Interviewer: What is the starting design, and how does it sit on its target?

Designer: It is a 64-residue minibinder that lays two helices against a bacterial SGNH hydrolase-type esterase domain-containing protein. The structures are modeled, so every effect on binding is a prediction rather than a measurement.

Interviewer: The target sequence is: MKDDHPSPDTATGSPVLFLALGDSYTVGEGVAPEACWPHQVAGRLRAEGWPLAPPVILARTGWSTADLLAALPTVPAGPYDLVSVLIGVNDQYRGGTPAAYRPALSALLEQAVARAGGEPGRVVVISIPDWSRTPFATGRDRRRVAAAIAAFNRVNRAEAARCGAAYVDITPLTSRRAGDPAFLAPDGLHPSGRHYAEWAQLILPTARSVLT

The binder starts as: MTLKKIIKYTLQQLELAVKEYIEEVKEGNLSEEELAESKKYFIQQIKNIIKRFKKKVKRLLEKQ

Predicted complex (target, then binder):
């Protein structure tokens, strides 16, 4: 078969570089490192013939959007062929408002686009999970949490559209799995590796499109 | 990268975007204002996908 899977003119002799920006839901809190969704996406793309380097993951449990932005200088500048942004749940959890979140996200997306060689079409914004129905939310006002997550995700979608980034909505999937222990880590909050496989599957069509 | 693959992956992305929009409208219990915003951003998302597709096709033709 002569038709190679990687883009021959953009990927010839060079690895595909993926920068994953986020928090606990990107670094994979509660699962083995290889089970986080960025490593799972990279593995699936490699199996399809894309020459992906190991993802550069800039993410830490508990990080807000501002924390992530401040940490950006600690990783190579790129340019990256794919940049993912999954952030905001800790801004919401700490009681932040969508109005305060929006300018922080906008500043982060400017940097994500810069890391993507100035190409917003290489940036993928991923919606934040709805943790309102997980066991972790026991004792919380679940409707209020769900409404806040939805409001933050409207900002996520609006900012992605405004800057020309791609958008992937994982949130309904996270709501459907929130009550099933097979899809949660032992803390009753974070996804299991099996759930991250579902996230990876949902993200893959967009990742393929970005990389062509 | 071939034109066939560019089209395939663009269509997959469009299909996903449409599915997301339909699910949001049908299941989201959105206010009238929220529905209008959702429609606005969905339209922009589609425009962005088409803009990128045109750019990819132009690059491919420049290499021939």
């Amino acid at each position: 078969m002569k038709d190679d899977h990687p883009s021959p003119d953009t990927a010839t002799g060079s690895p595909v570089l993926f920068l994953a920006l986020g928090d606990s839901y990107t670094v994979g809190e509660g699962v083995a490192p290889e089970a986080c969704w960025p490593h799972q996406v990279a593995g699936r793309l490699r199996a399809e013939g894309w020459p992906l380097a190991p993802p550069v993951i800039l993410a830490r449990t508990g990080w807000s959007t501002a924390d992530l932005l401040a940490a950006l200088p600690t990783v190579p500048a790129g340019p990256y062929d794919l940049v993912s942004v999954l952030i905001g749940v800790n801004d919401q959890y700490r009681g932040g408002t969508p109005a305060a979140y929006r300018p922080a996200l906008s500043a982060l997306l400017e940097q994500a686009v810069a890391r993507a060689g100035g190409e917003p079409g290489r940036v993928v914004v991923i919606s934040i999970p709805d943790w309102s129905r997980t066991p972790f939310a026991t004792g919380r006002d679940r409707r209020r949490v769900a409404a806040a997550i939805a409001a933050f995700n409207r900002v996520n979608r609006a900012e992605a559209a405004r800057c020309g980034a791609a958008y992937v909505d994982i949130t309904p999937l996270t709501s459907r799995r929130a009550g099933d222990p097979a899809f949660l880590a032992p803390d009753g909050l974070h996804p299991s590796g099996r759930h991250y496989a579902e996230w990876a599957q949902l993200i893959l069509p967009t990742a393929r499109s970005v990389l062509t | 990268m071939t034109l066939k693959k560019i089209i395939k992956y663009t269509l997959q992305q469009l299909e996903l975007a449409v599915k997301e929009y339909i699910e949001e409208v049908k299941e989201g219990n959105l206010s009238e204002e929220e529905l209008a915003e959702s429609k606005k951003y969905f339209i922009q998302q589609i425009k962005n996908i088409i803009k990128r597709f045109k750019k990819k096709v132009k690059r491919l033709l420049e290499k021939q």

Which parts meet?

Designer: The binder's first helix runs past target residues D169, P172, R208 and S209. Its second follows the target helix bearing R154 to A161, then reaches G121, E119, S209 and T212.

Interviewer: The first step changes the binder from Y to F at position 9. What happens?

Designer: Predicted affinity decreases. Both rings lie against the target's R208, S209 and T212 from the first helix, so the contacts don't explain why losing the hydroxyl matters. Y9 stays.

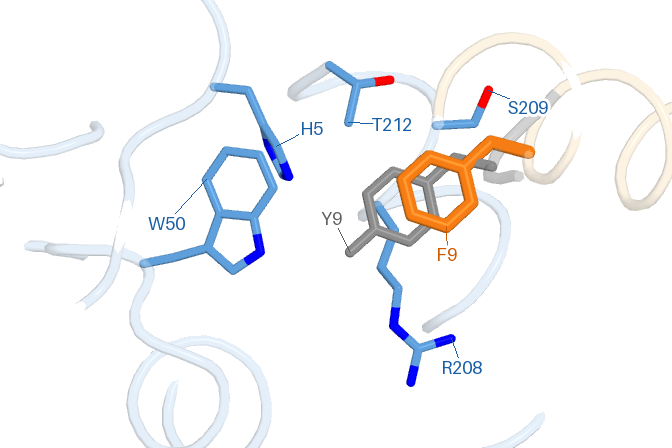
Y to F at position 9 near target R208, S209 and T212, with the old side chain gray, the new one orange and target residues blue. Each close-up shows one of several predicted models, with close polar atoms joined by dashes; the text follows the consensus of the predictions, so the two can differ.

Interviewer: What about E to K at position 23?

Designer: That is predicted to improve binding, and it becomes the current lead. Either side chain rests on target P172, so the local contact doesn't reveal why reversing the charge helps. Elsewhere, the backbone of binder M1 gains a hydrogen bond to target S7, and binder N48 settles against target G164.

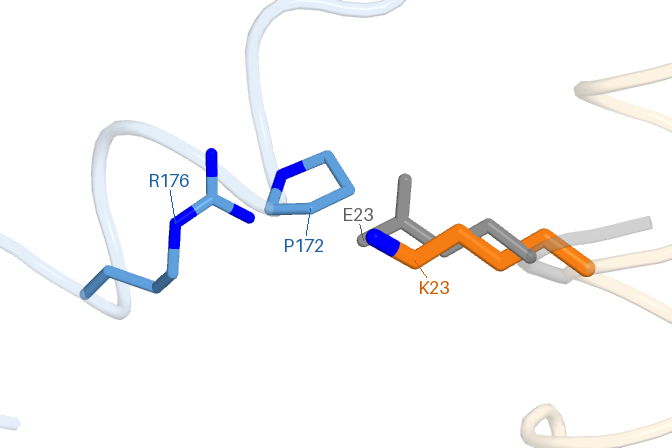
E to K at position 23, with target P172 and R176.

Interviewer: And K to I at position 56, in the second helix?

Designer: It is far inferior by the score. K56 hydrogen-bonds to the backbone of target S209 and leans on T212. Isoleucine's side chain cannot donate that bond, a plausible cause, but this variant cannot be placed reliably on the target, so its contacts are unknown.

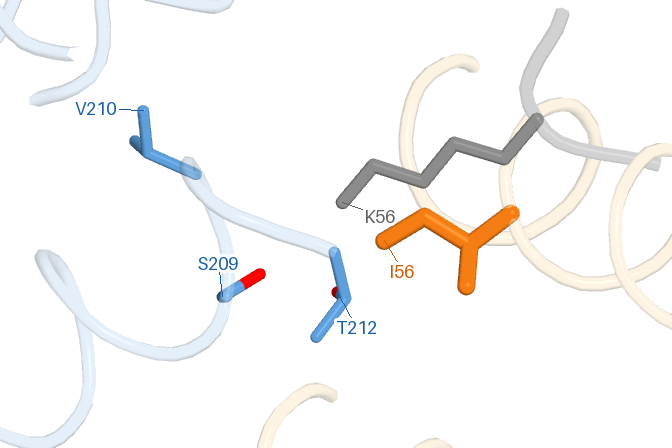
K to I at position 56, with target S209, V210 and T212.

Interviewer: How does Y to N at position 41 fare?

Designer: The design is predicted to bind more tightly and takes over as the current lead, keeping K23. On the second helix, tyrosine covers target A158 and A161, while asparagine touches only A158. Binder E37 gains a salt bridge to target R102, and M1 loses its bond to S7. Perhaps the smaller residue lets this stretch seat better.

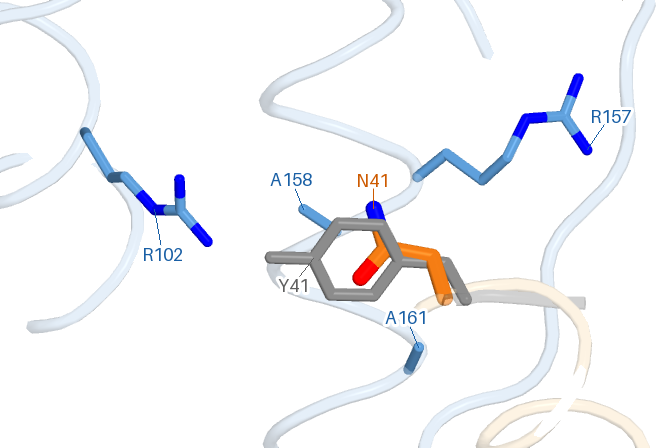
Y to N at position 41, with target R102, A158 and A161.

Interviewer: Next is Q to S at position 13.

Designer: Predicted affinity decreases sharply. In the current lead, Q13 extends from the first helix to hydrogen-bond with target T206 and nestle against T206 and S209. Serine only grazes S209. It is polar too, but probably too short.

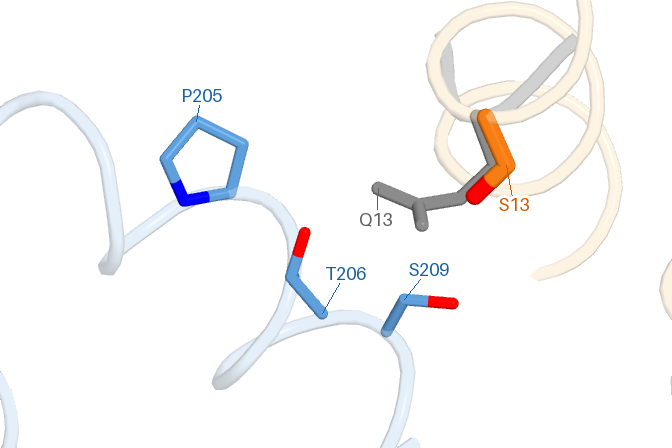
Q to S at position 13, with target P205, T206 and S209.

Interviewer: What does K to M at position 55 do?

Designer: Predicted affinity is about the same, so K55 stays. Lysine forms a salt bridge with E119 in a target loop, whereas methionine finds no lasting partner. That bridge seems dispensable, perhaps because binder R59 also pairs with E119.

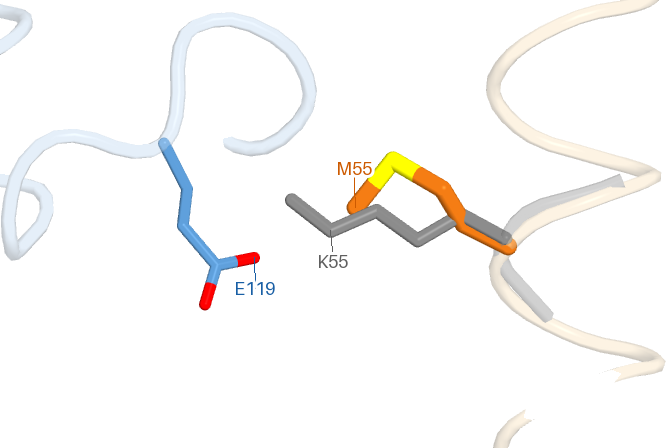
K to M at position 55, with target E119.

Interviewer: And R to I at position 52?

Designer: It is predicted to impair binding severely. From the second helix, R52 lies against target G121 and hydrogen-bonds to the backbone of G164. Isoleucine keeps the G121 contact but has no polar group for the bond, which likely accounts for the loss.

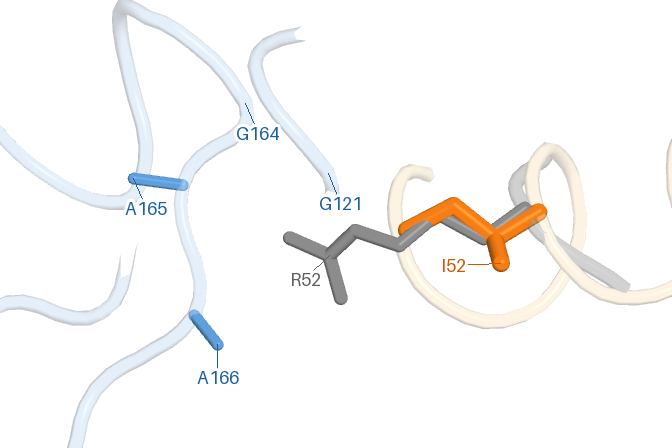
R to I at position 52, with target G121 and G164.

Interviewer: What about R to L at position 52?

Designer: This too is predicted to bind much more weakly. Leucine touches target G121 without bonding to G164, and the binder moves on the target. Nonpolar contact alone appears insufficient.

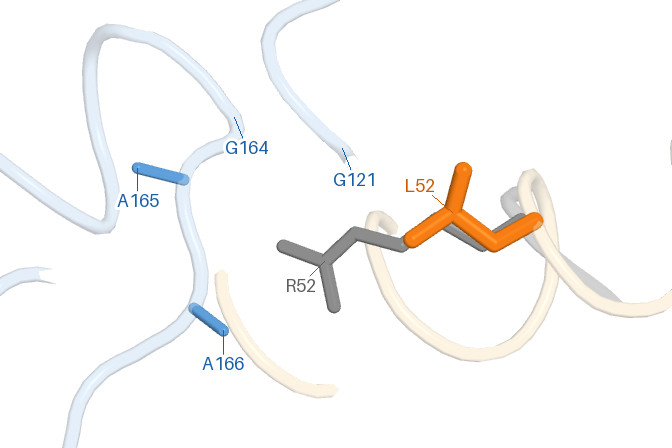
R to L at position 52, with target G121 and G164.

Interviewer: How about M to L at position 1?

Designer: The score rates it level with the current lead, which stands. Both nonpolar residues meet target T212 from the binder's loop tip, so they seem interchangeable.

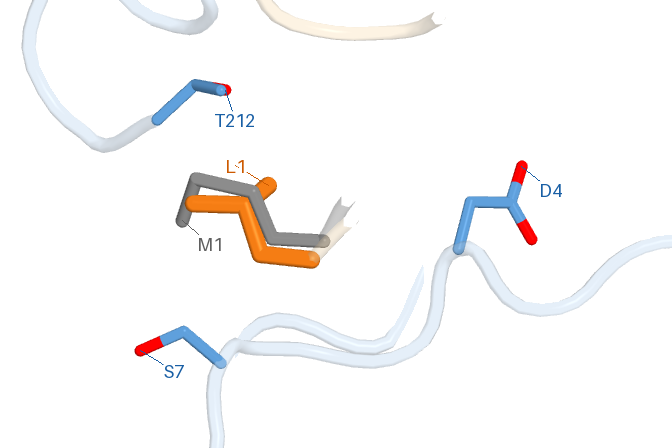
M to L at position 1, with target D4, S7 and T212.

Interviewer: What follows from Q to F at position 44?

Designer: The variant is inferior by the score. Glutamine and phenylalanine both sit against target A161 from the second helix. The ring adds bulk without finding a new partner, though the contacts give no clear reason for the decline.

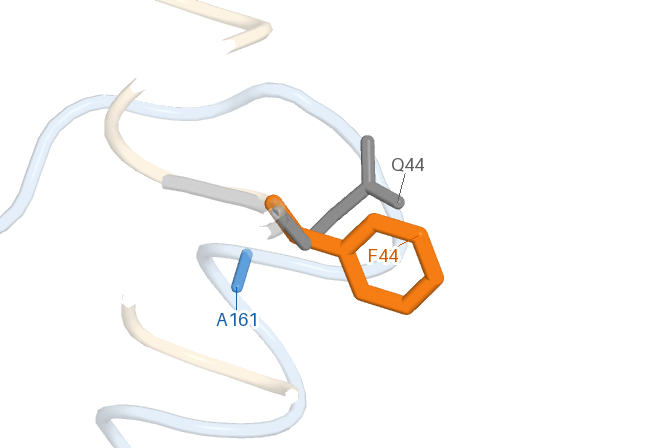
Q to F at position 44, with target A161.

Interviewer: Now take R to E at position 52.

Designer: Predicted affinity decreases, though less than with isoleucine or leucine. Glutamate still meets target G121, but its carboxylate cannot donate a hydrogen bond, and the link to G164 is gone. The contacts don't say why the penalty is milder.

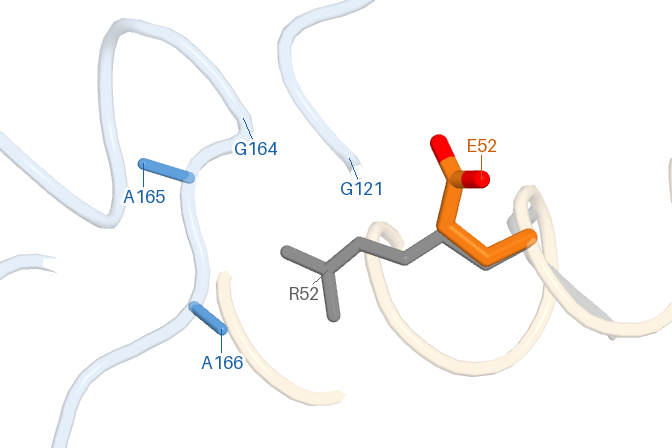
R to E at position 52, with target G121 and G164.

Interviewer: And E to K at position 37?

Designer: That change is predicted to impair binding. E37, on the second helix, pairs with target R102, while lysine holds no consistent contact. It removes the salt bridge and puts a positive charge near an arginine, and either could contribute.

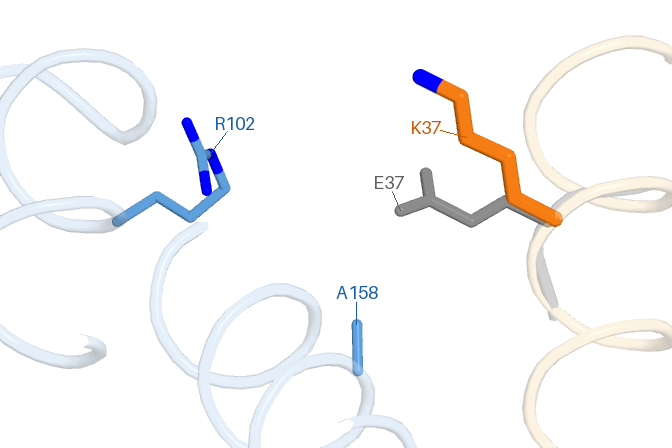
E to K at position 37, with target R102 and A158.

Interviewer: What does Q to R at position 44 give?

Designer: Predicted binding is essentially unchanged, so Q44 remains. Arginine keeps the contact with target A161 and also reaches R162, to no evident benefit. This position may accept flexible polar chains more readily than a rigid ring.

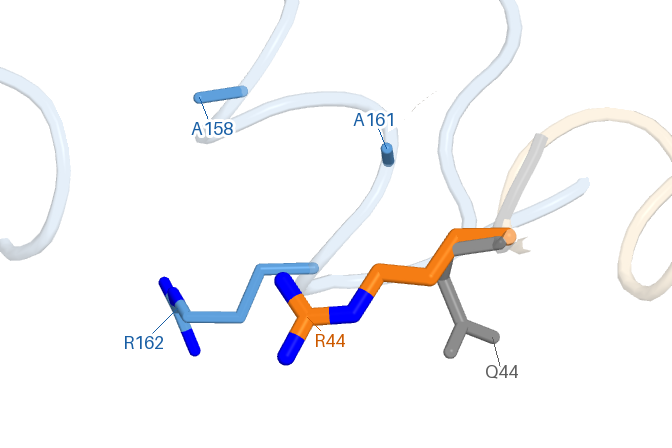
Q to R at position 44, with target A161 and R162.

Interviewer: How does E to D at position 37 compare?

Designer: It is comparable by the score, and E37 is retained. The shorter aspartate loses the bridge to target R102 and gains nothing stable. That suggests lysine's problem is its charge more than the missing bridge.

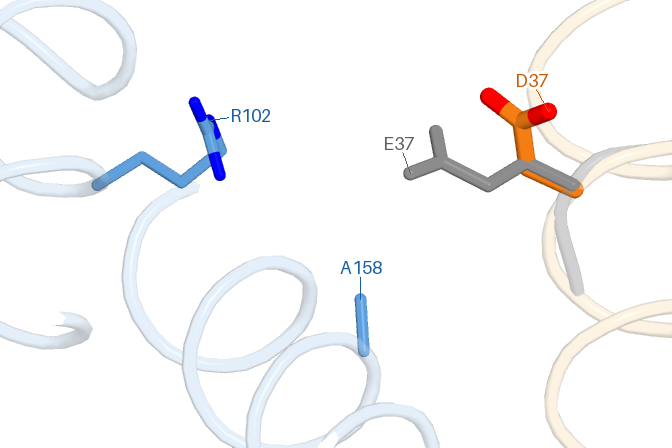
E to D at position 37, with target R102 and A158.

Interviewer: What about R to K at position 52?

Designer: The design is predicted to bind far more weakly. Lysine keeps the charge, yet only brushes target G121 and A166 and misses the G164 bond. Every replacement loses that bond, so arginine's reach and hydrogen-bonding geometry probably matter more than its charge.

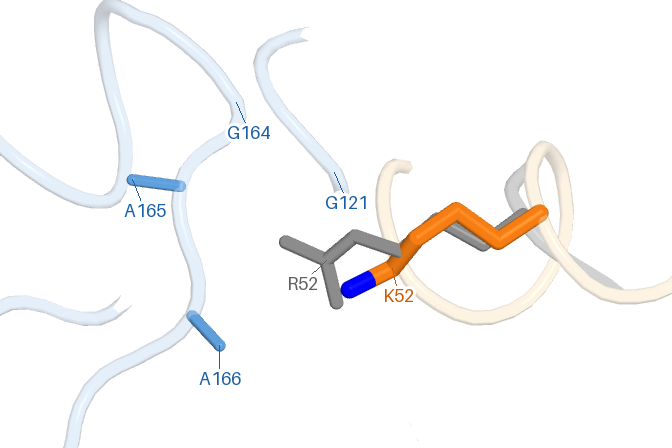
R to K at position 52, with target G121, G164 and A166.

Interviewer: And N to F at position 48?

Designer: Predicted affinity decreases steeply. N48, on the second helix, hydrogen-bonds to the backbone of target A161 and touches G164. Phenylalanine preserves only the G164 contact. The end of this target helix seems to need a small polar partner, though the ring's bulk may also hurt.

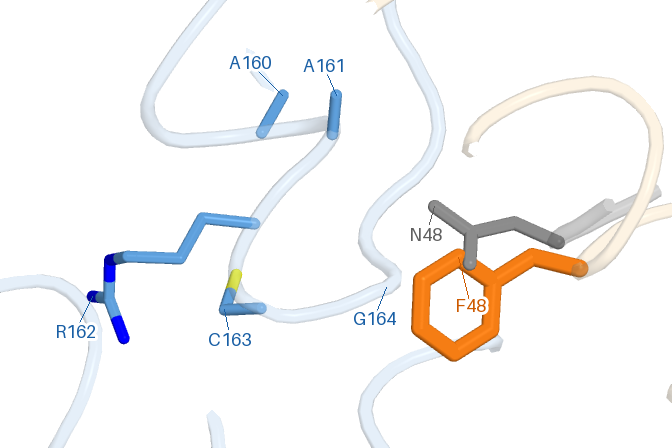
N to F at position 48, with target A161 and G164.

Interviewer: What happens with R to V at position 59?

Designer: Predicted affinity holds about steady, and R59 stays. Late in the second helix, arginine forms a salt bridge with target E119, while valine makes no persistent contact. As with K55, this bridge appears expendable on its own.

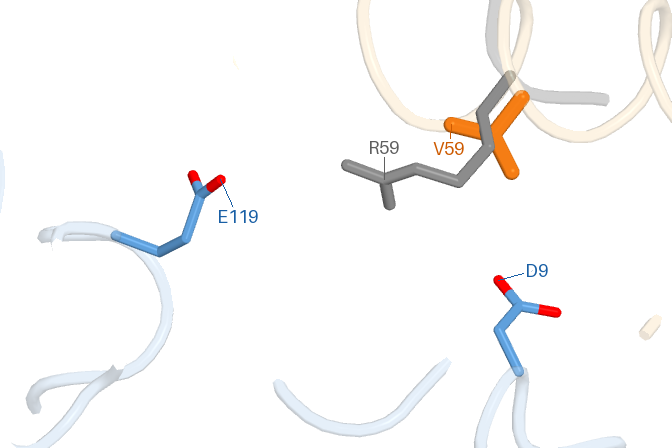
R to V at position 59, with target D9 and E119.

Interviewer: Which design is best overall?

Designer: The one carrying E to K at position 23 and Y to N at position 41. It is far superior to the start by the score, and its interface is modeled with confidence.

Its sequence is: MTLKKIIKYTLQQLELAVKEYIKEVKEGNLSEEELAESKKNFIQQIKNIIKRFKKKVKRLLEKQ

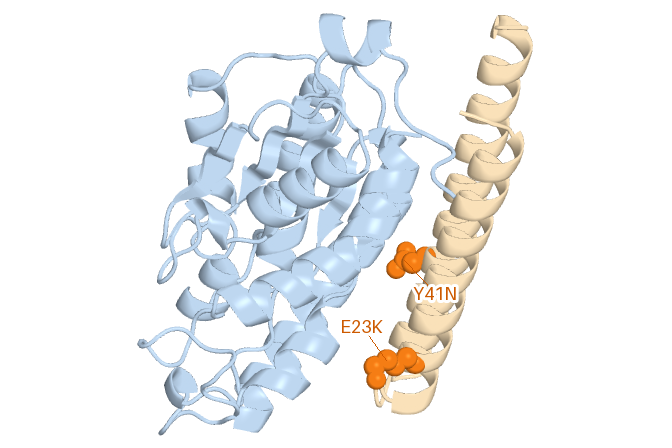
The final complex, with the target pale blue, the binder pale orange and the side chains that differ from the start as orange spheres.

Interviewer: So what does this target want from a binder?

Designer: The predictions favor polar side chains that fit particular hydrogen bonds, especially to the target's backbone. Binder N48 serves target A161, R52 serves G164, K56 serves S209, and Q13 serves T206. They also favor tyrosine over phenylalanine at binder position 9, lysine over glutamate at 23, asparagine over tyrosine at 41, and an acidic residue at 37.

Binder positions 1, 55 and 59 tolerate the single changes tried, and 44 accepts glutamine or arginine. Salt bridges from binder E20 and E24 to target R157, E34 to R154, and K5 to D3 are modeled but untested.

The predictions argue against nonpolar replacements at binder positions 48, 52 and 56, even lysine at 52, a short side chain at 13, phenylalanine at 44, and a positive charge at 37 facing target R102.